# Substitutions in a nanobody against a Gemella DUF961 protein

The target, a DUF961 family protein from Gemella or possibly one domain of it: MRFNKIVVDVEKMLGNLKFTKSRSKDRYGFPGQKEYIVTLYSDKVGETFDVVFLKEVNFEPDTPVELVGEVTLKVSAVELKQGELERIDLLHKISAEDIKRKGSAVVGNDKK

The starting binder, a 112-residue nanobody: EVQLVESGGGLVQAGGSLRLSCVASGITSSMFLMAWYRQPPGNERDWVATIFGDFPIYADSVKGRFTVSRDNAKNTLYLQMNSLEPEDTATYYCWDVFRYIWGQGTLVTVSS

Predicted starting complex, target first:
């Protein structure tokens, strides 16, 4: 482990969250598995950010949502070298266990 | 588009202090999740500090000596470096996590 992680106080650090979109991609190194990149808007940040889940997440755009479970920021550096080129991927990832409509007891997708 | 420009590097004697600045230019929104990294000559790039809103976290090697701070009105990230040691010699980079943007770096040389 190269870095510590920060437990995120969502209300204090990110404020209110709205669902923007989600997309899927194949999970690197796990053929047949997908990961779902969920884009959320933070009112305190004034920007969007991504959270990755291993289950499909679908809400209508601008749906208020909450992150479920411990929310963390992981900070790491991954150095990539290929021939004479050097790249550094800097991973600041926000992670959560699940997501739900704000105020709902039911996690996951909107079930209206 | 947003660009980050570091400044404040230079030559300093061991035990001295420097303050680095990282100014965001372009369309402005919060610099809410920012990081400092450094690359010593001939070595790997290392994480130095991260600020998430008002919550800083530091690498063990700089705790108590370095302070990260932010002035949102000026779109500027700071790194106050005190009690500098020759091992702090490196090119220092700022990183905007939500926008995925590097600065170009500023060189700090600490002489014994």
């Amino acid at each position: 482990m190269r870095f510590n992680k920060i437990v995120v106080d969502v209300e204090k650090m990110l404020g209110n969250l709205k669902f923007t979109k989600s997309r899927s991609k194949d999970r690197y190194g796990f053929p047949g598995q997908k990961e779902y990149i969920v884009t959320l808007y933070s009112d305190k940040v004034g920007e969007t950010f991504d959270v990755v889940f291993l289950k499909e997440v679908n809400f209508e755009p601008d749906t208020p949502v909450e992150l479920v479970g411990e929310v963390t920021l992981k900070v790491s550096a991954v150095e990539l070298k290929q021939g004479e080129l050097e790249r550094i991927d800097l991973l600041h990832k926000i992670s959560a266990e699940d997501i739900k409509r704000k105020g709902s007891a039911v996690v996951g997708n909107d079930k209206k | 588009e947003v660009q980050l420009v570091e400044s404040g590097g230079g030559l300093v004697q061991a035990g001295g202090s420097l303050r680095l600045s990282c100014v965001a230019s372009g369309i402005t929104s919060s610099m809410f999740l920012m990081a400092w990294y450094r690359q010593p000559p001939g070595n790997e790039r290392d994480w130095v500090a991260t600020i998430f809103g008002d919550f800083p976290i530091y690498a063990d090697s700089v705790k108590g000596r370095f302070t990260v701070s932010r002035d949102n009105a000026k779109n500027t990230l700071y790194l106050q470096m005190n009690s500098l040691e020759p091992e702090d010699t490196a090119t220092y980079y700022c990183w905007d996590v939500f926008r995925y943007i590097w600065g170009q770096g500023t060189l700090v040389t600490v002489s014994s």

The target site spans strand residues such as Ile6, Glu47, Leu73 and His92, helical Met13 and Leu14, and neighbouring loops. Both chains are numbered sequentially, without an antibody numbering scheme. All structures and outcomes come from a prediction model, and real binding may differ.

Each mutant is built from and compared with the parent sequence, the best design so far. Substitutions are always in the nanobody, which starts without a reliable predicted pose.

## 1. Position 52 in CDR2

Following Phe52→Lys, how does binding compare with the parent sequence? It is predicted to be worse. Neither version docks convincingly, so contacts cannot explain the cost of replacing this ring with a charge. Phe52 stays.

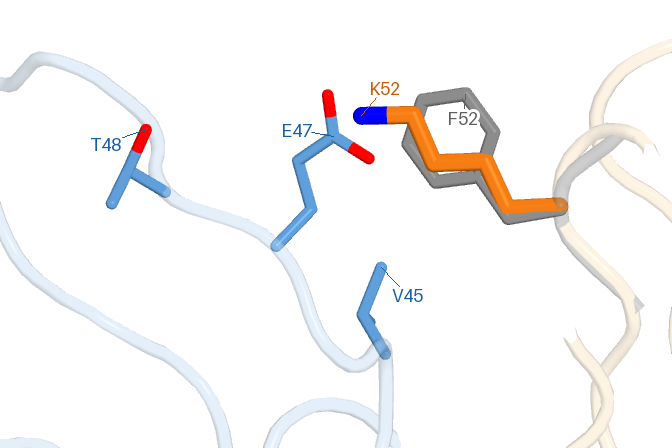
Phe52→Lys near target Val45, Glu47 and Thr48, with the old binder laid onto the new pose (old side chain gray, new orange, target blue). Here and below, any dashes link polar atoms that lie close in one sampled model; the text goes by what most predictions agree on, which may be fewer bonds.

## 2. Position 100 in CDR3

Which tag fits Tyr100→Lys: better, worse or tie? Better, by a large predicted margin. A credible pose emerges, with Lys100 lying against target Asp89 and forming a salt bridge. A positive charge, which tyrosine lacks, plausibly helps anchor the loop. This mutant becomes the parent sequence.

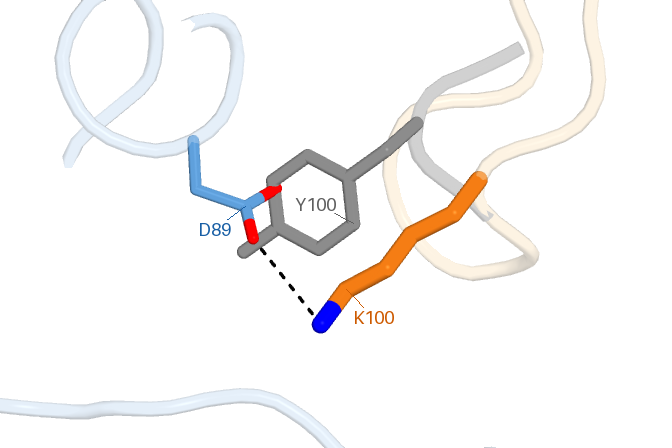
Tyr100→Lys beside target Asp89.

## 3. Position 57 in CDR2

Is the Ile57→Pro mutant a weaker or stronger partner? Weaker, the model suggests. Ile57 rests against target Asn4, Ile6 and Val75, whereas proline keeps no consistent contact and the pose changes. Proline probably lacks the reach and may also distort the backbone. Ile57 stays.

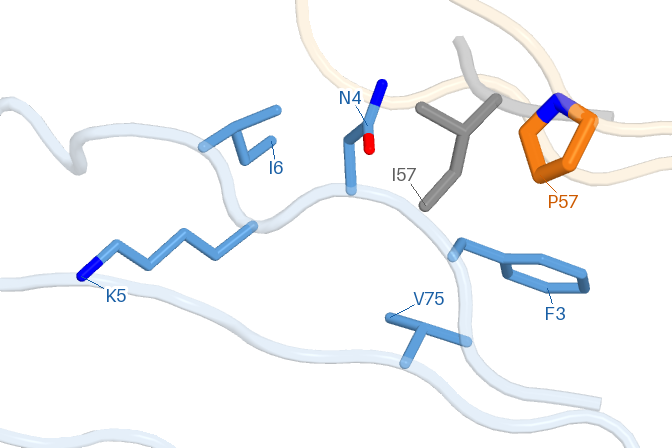
Ile57→Pro near target Phe3, Asn4, Lys5, Ile6 and Val75.

## 4. Position 97 in CDR3

Might Val97→Thr bind more poorly? Yes, much poorer binding is expected. Val97 sits against target His92, and the mutant has no dependable pose. Threonine is nearly the same shape, so its polar hydroxyl is the likely problem. Val97 stays.

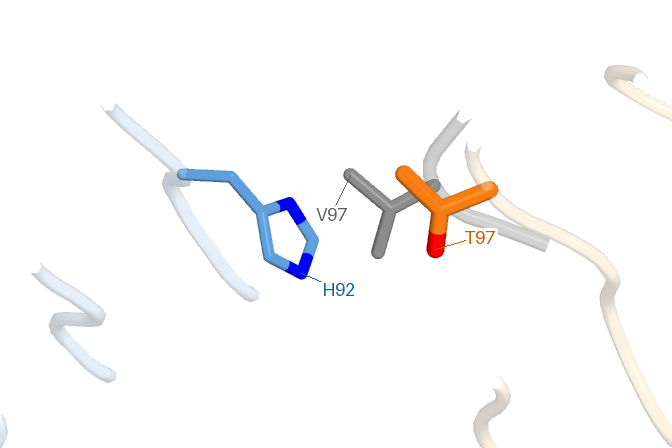
Val97→Thr beside target His92.

## 5. Positions 29 and 35 around CDR1

In deciding what to keep, should we expect Ser29→Arg with Ala35→Tyr to bind worse? Yes, far worse is predicted. Ser29 hydrogen-bonds to the target's Val45 backbone, while arginine bonds to the Gly46 backbone and forms a salt bridge with Glu47. Ala35 grazes target His92, while tyrosine meets Val75.

The pose shifts, and although new contacts form, nanobody Tyr37 loses target His92 and nanobody Glu44 loses target Glu79 and Lys81. The added bulk may displace the binder. Neither substitution is kept.

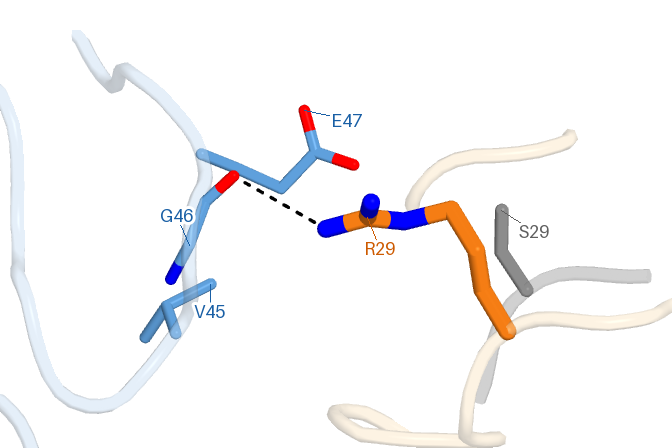
Ser29→Arg near target Val45, Gly46 and Glu47, with the old binder laid onto the new pose.

## 6. Positions 52 in CDR2 and 98 in CDR3

How does Phe52→Asp with Phe98→Ile compare with the parent sequence? Predicted binding is far worse, with no reliable pose. Phe52 had covered target Val8, Met13, Leu14 and Leu73, and Phe98 had covered Leu14, Val45, Phe49 and Ile94. A charge probably suits this hydrophobic surface badly, consistent with Lys52 earlier, and isoleucine may underfill it. Their separate costs are unknown, and both rings stay.

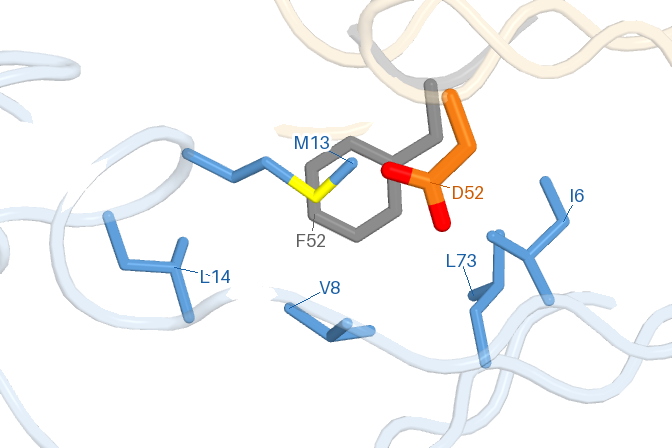
Phe52→Asp near target Ile6, Val8, Met13, Leu14 and Leu73, with the mutant laid onto the earlier design's pose.

## 7. Positions 55 in CDR2 and 99 in CDR3

Is Phe55→Ile with Arg99→His better, worse or a tie? Better, as modelled. Ile55 retains the ring's contacts with target Ile6 and Met13, and nanobody Ile57 gains target Lys5. His99 still lies against target Glu47 but gives up arginine's salt bridge there and its hydrogen bond to the Val45 backbone. These contacts do not readily explain the gain, and neither substitution can be credited alone. Both enter the parent sequence.

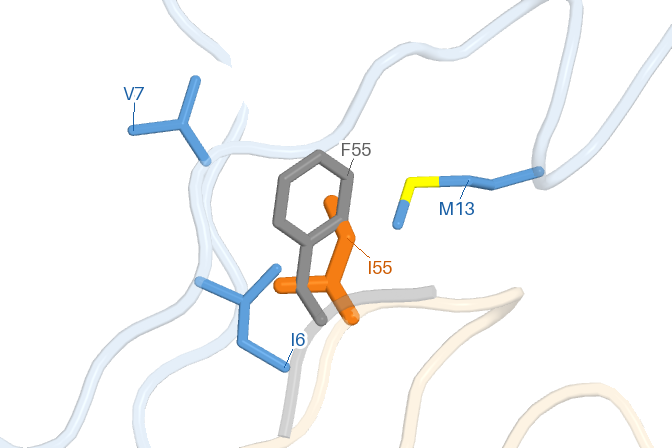
Phe55→Ile near target Ile6, Val7 and Met13.

## 8. Positions 33 in CDR1 and 56 in CDR2

Do Leu33→Phe and Pro56→Ile make a weaker or stronger partner? Stronger, according to the prediction. Leu33 touches target Leu73, and the broader ring reaches His92 too. Neither residue at 56 makes a lasting contact.

As the pose shifts, nanobody Phe32 gains target Met13, and nanobody Tyr37 and Trp95 gain target Leu91, while contacts with target Leu80, Lys81 and Ile88 disappear. Better filling at 33 or a freer backbone at 56 could be responsible. Both are carried forward.

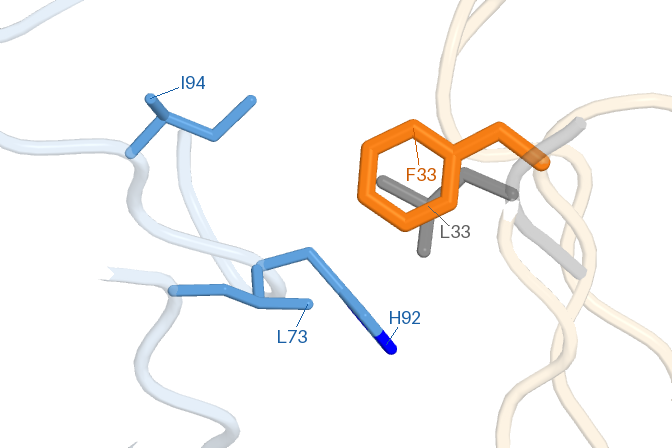
Leu33→Phe near target Leu73, His92 and Ile94.

## 9. Position 31 in CDR1

Might Met31→Leu weaken binding? No, similar binding is expected. Neither side chain consistently touches the target, which probably explains why this conservative exchange matters little. The parent sequence keeps Met31.

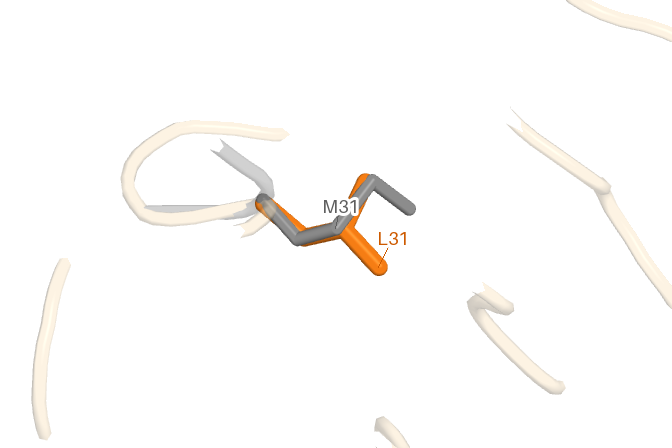
Met31→Leu, with no target residue close enough to draw.

## 10. Positions 50 and 58 in CDR2

Should Thr50→His with Tyr58→Arg bind worse than the parent sequence? Yes, the model ranks it far lower and finds no convincing pose. Thr50 both touches and hydrogen-bonds to target His92, while Tyr58 has no regular contact. A histidine ring may crowd His92, though Arg58 could also contribute. Neither is kept.

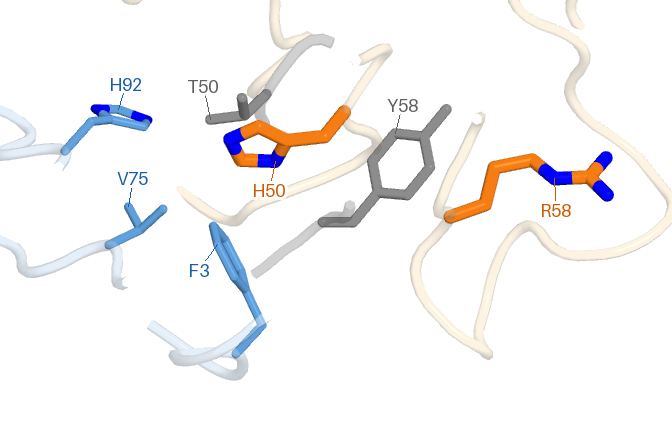
Thr50→His and Tyr58→Arg near target Phe3, Val75 and His92.

## 11. Position 55 in CDR2

Following Ile55→Val, how does the binder fare? It is predicted to bind worse. Valine still meets target Ile6 and Met13, and nanobody Trp47 gains target Ala77. With one carbon fewer, valine may simply fill the space less snugly. Ile55 stays.

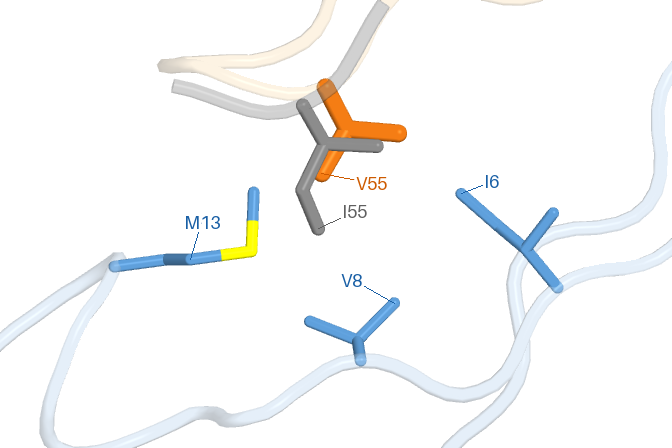
Ile55→Val near target Ile6, Val8 and Met13.

## 12. Position 33 in CDR1

Which tag suits Phe33→Gln: better, worse or tie? Worse, by a wide computed margin. The ring had rested on target Leu73 and His92, and with glutamine the pose becomes unreliable. Since leucine and phenylalanine both support docking, this position seems to need a nonpolar side chain. Phe33 stays.

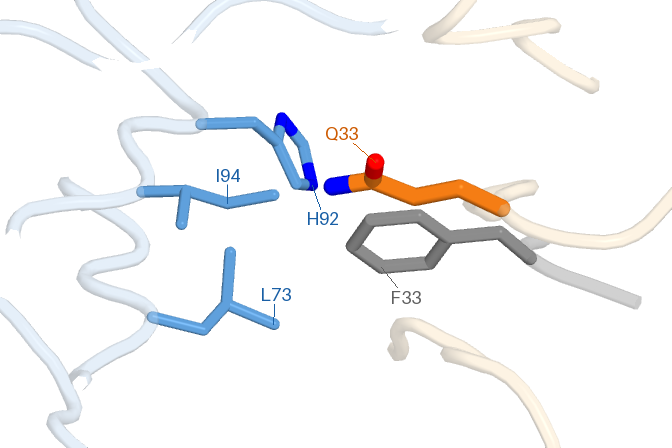
Phe33→Gln near target Leu73, His92 and Ile94.

## 13. Positions 35 by CDR1 and 58 in CDR2

Is the mutant with Ala35→Ser and Tyr58→Thr a weaker or stronger partner? Weaker, in the model. Serine turns alanine's faint contact with target His92 into a hydrogen bond, and Thr58 brushes target Phe3 where tyrosine had no steady partner. These gains do not explain the decline, though burying a hydroxyl can cost more than its bond repays. Neither is kept.

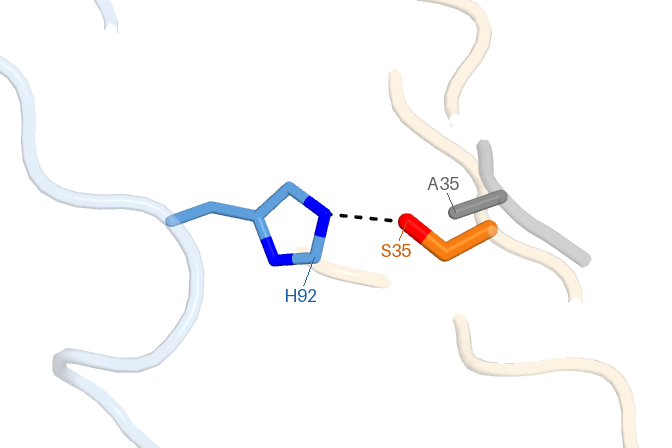
Ala35→Ser beside target His92.

## 14. Positions 32 in CDR1 and 58 in CDR2

Might Phe32→Leu with Tyr58→Thr bind more poorly? Yes, a large drop is expected. Phe32 spans target Met13, Leu14 and Val45, but leucine only skims Met13 and Val45. Position 58 stays out of steady contact. Nanobody Phe98 loses target Glu47, while Ile57 gains target Asn4. Thr58 also appears in the previous, milder decline, which hints at the lost ring without isolating it. The parent sequence stands.

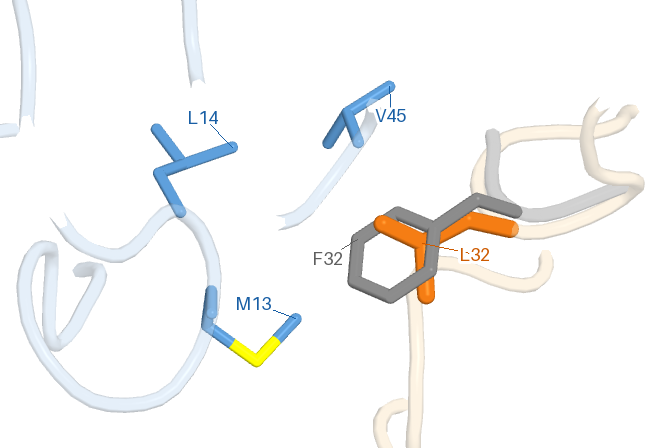
Phe32→Leu near target Met13, Leu14 and Val45.

## 15. Position 30 in CDR1

Should we expect Ser30→Trp to bind worse than the parent sequence? Yes, worse is predicted. Serine lightly touches target Val45 and Glu47. Tryptophan settles against Val45, but nanobody Phe32 loses target Met13, so the bulky ring may disturb its neighbour's fit. Ser30 stays.

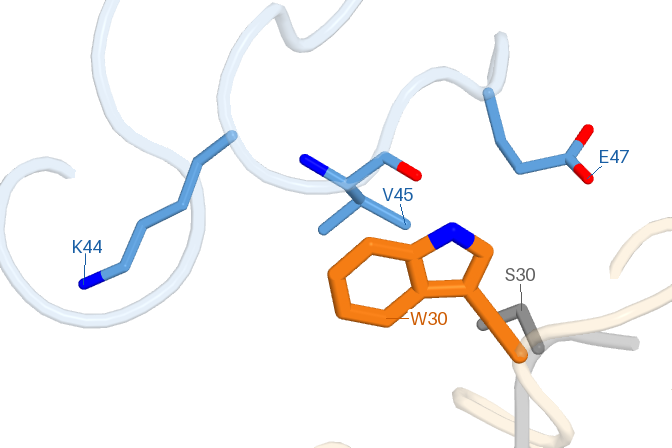
Ser30→Trp near target Lys44, Val45 and Glu47.

## 16. Positions 50 and 53 in CDR2

How does Thr50→Pro with Gly53→Asn compare? Computed binding is far worse, and no credible pose remains. Proline cannot supply threonine's hydrogen bond to target His92. Gly53 just reaches target Met13 and may leave little room for asparagine. Either could be responsible, and neither is kept.

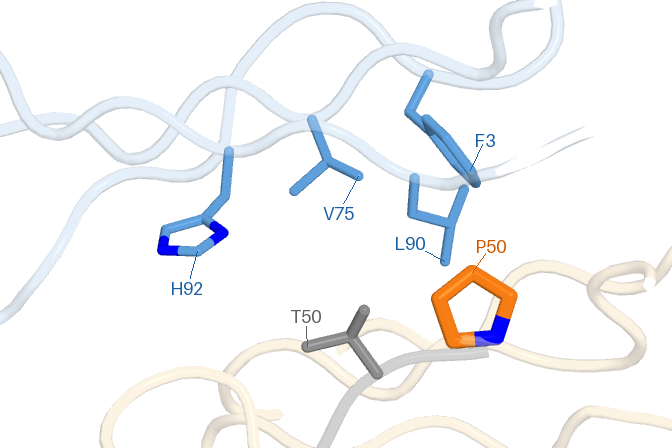
Thr50→Pro near target Phe3, Val75, Leu90 and His92.

## 17. Positions 32 in CDR1 and 58 in CDR2

Is Phe32→Ile with Tyr58→Arg better, worse or a tie? Far worse, as predicted by the model. Ile32 keeps target Met13 but loses Leu14 and Val45, and Arg58, like tyrosine, finds no stable partner. Nanobody Phe98 and His99 lose their contact and hydrogen bond, respectively, with target Glu47, and Lys100 loses its salt bridge, which in the parent sequence is now with target Asp50. New contacts with target Ala77, Leu85 and Ile88 apparently cannot compensate. A smaller residue at 32 again looks costly, though Arg58 may share the blame. Neither is kept.

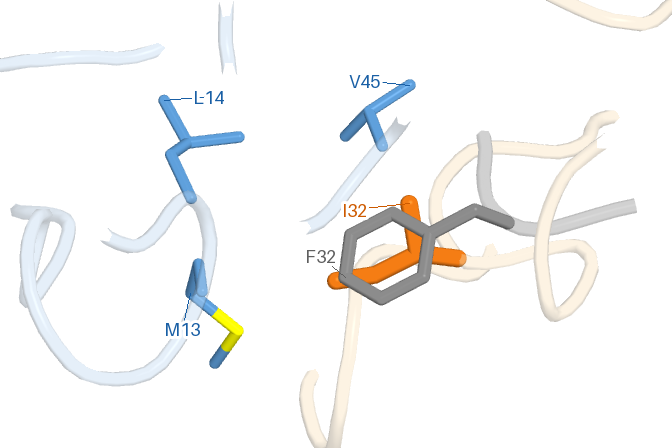
Phe32→Ile near target Met13, Leu14 and Val45.

## What the predictions favor

The best design is mutant 8, carrying Leu33→Phe, Phe55→Ile, Pro56→Ile, Arg99→His and Tyr100→Lys. It has a confidently modelled interface and is predicted to bind far better than the start.

Its sequence: EVQLVESGGGLVQAGGSLRLSCVASGITSSMFFMAWYRQPPGNERDWVATIFGDIIIYADSVKGRFTVSRDNAKNTLYLQMNSLEPEDTATYYCWDVFHKIWGQGTLVTVSS

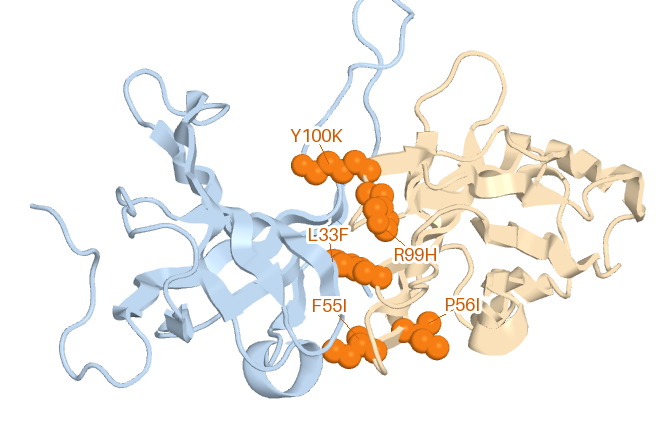
The final complex, with the target pale blue, the binder pale orange and side chains that differ from the start as orange spheres.

The predictions favor broad hydrophobic cover of target Val8, Met13, Leu14, Val45, Phe49 and Ile94, supplied by nanobody Phe32, Phe52 and Phe98. Isoleucines at 55 and 57 suit the surface around target Ile6. Target His92 is best surrounded by aromatic Phe33, nonpolar Val97, hydrogen-bonding Thr50 and small Ala35.

For the target's acidic residues, the model favors a positive charge at nanobody position 100, which pairs with Asp50 in the final pose, while His99 hydrogen-bonds to target Glu47. Framework residues Tyr37, Arg45, Trp47 and Trp102 extend the interface over target Val75, Ser76, Val78 and Leu91, though none is varied here.

The predictions argue against polar or charged residues at 33, 52 and 97, valine at 55, proline at 57 and tryptophan at 30. Paired substitutions suggest, less certainly, avoiding smaller residues at 32 and 98 or replacements for Ala35 and Thr50. A new hydrogen bond or salt bridge is not enough by itself, and seems most useful when the surrounding packing survives.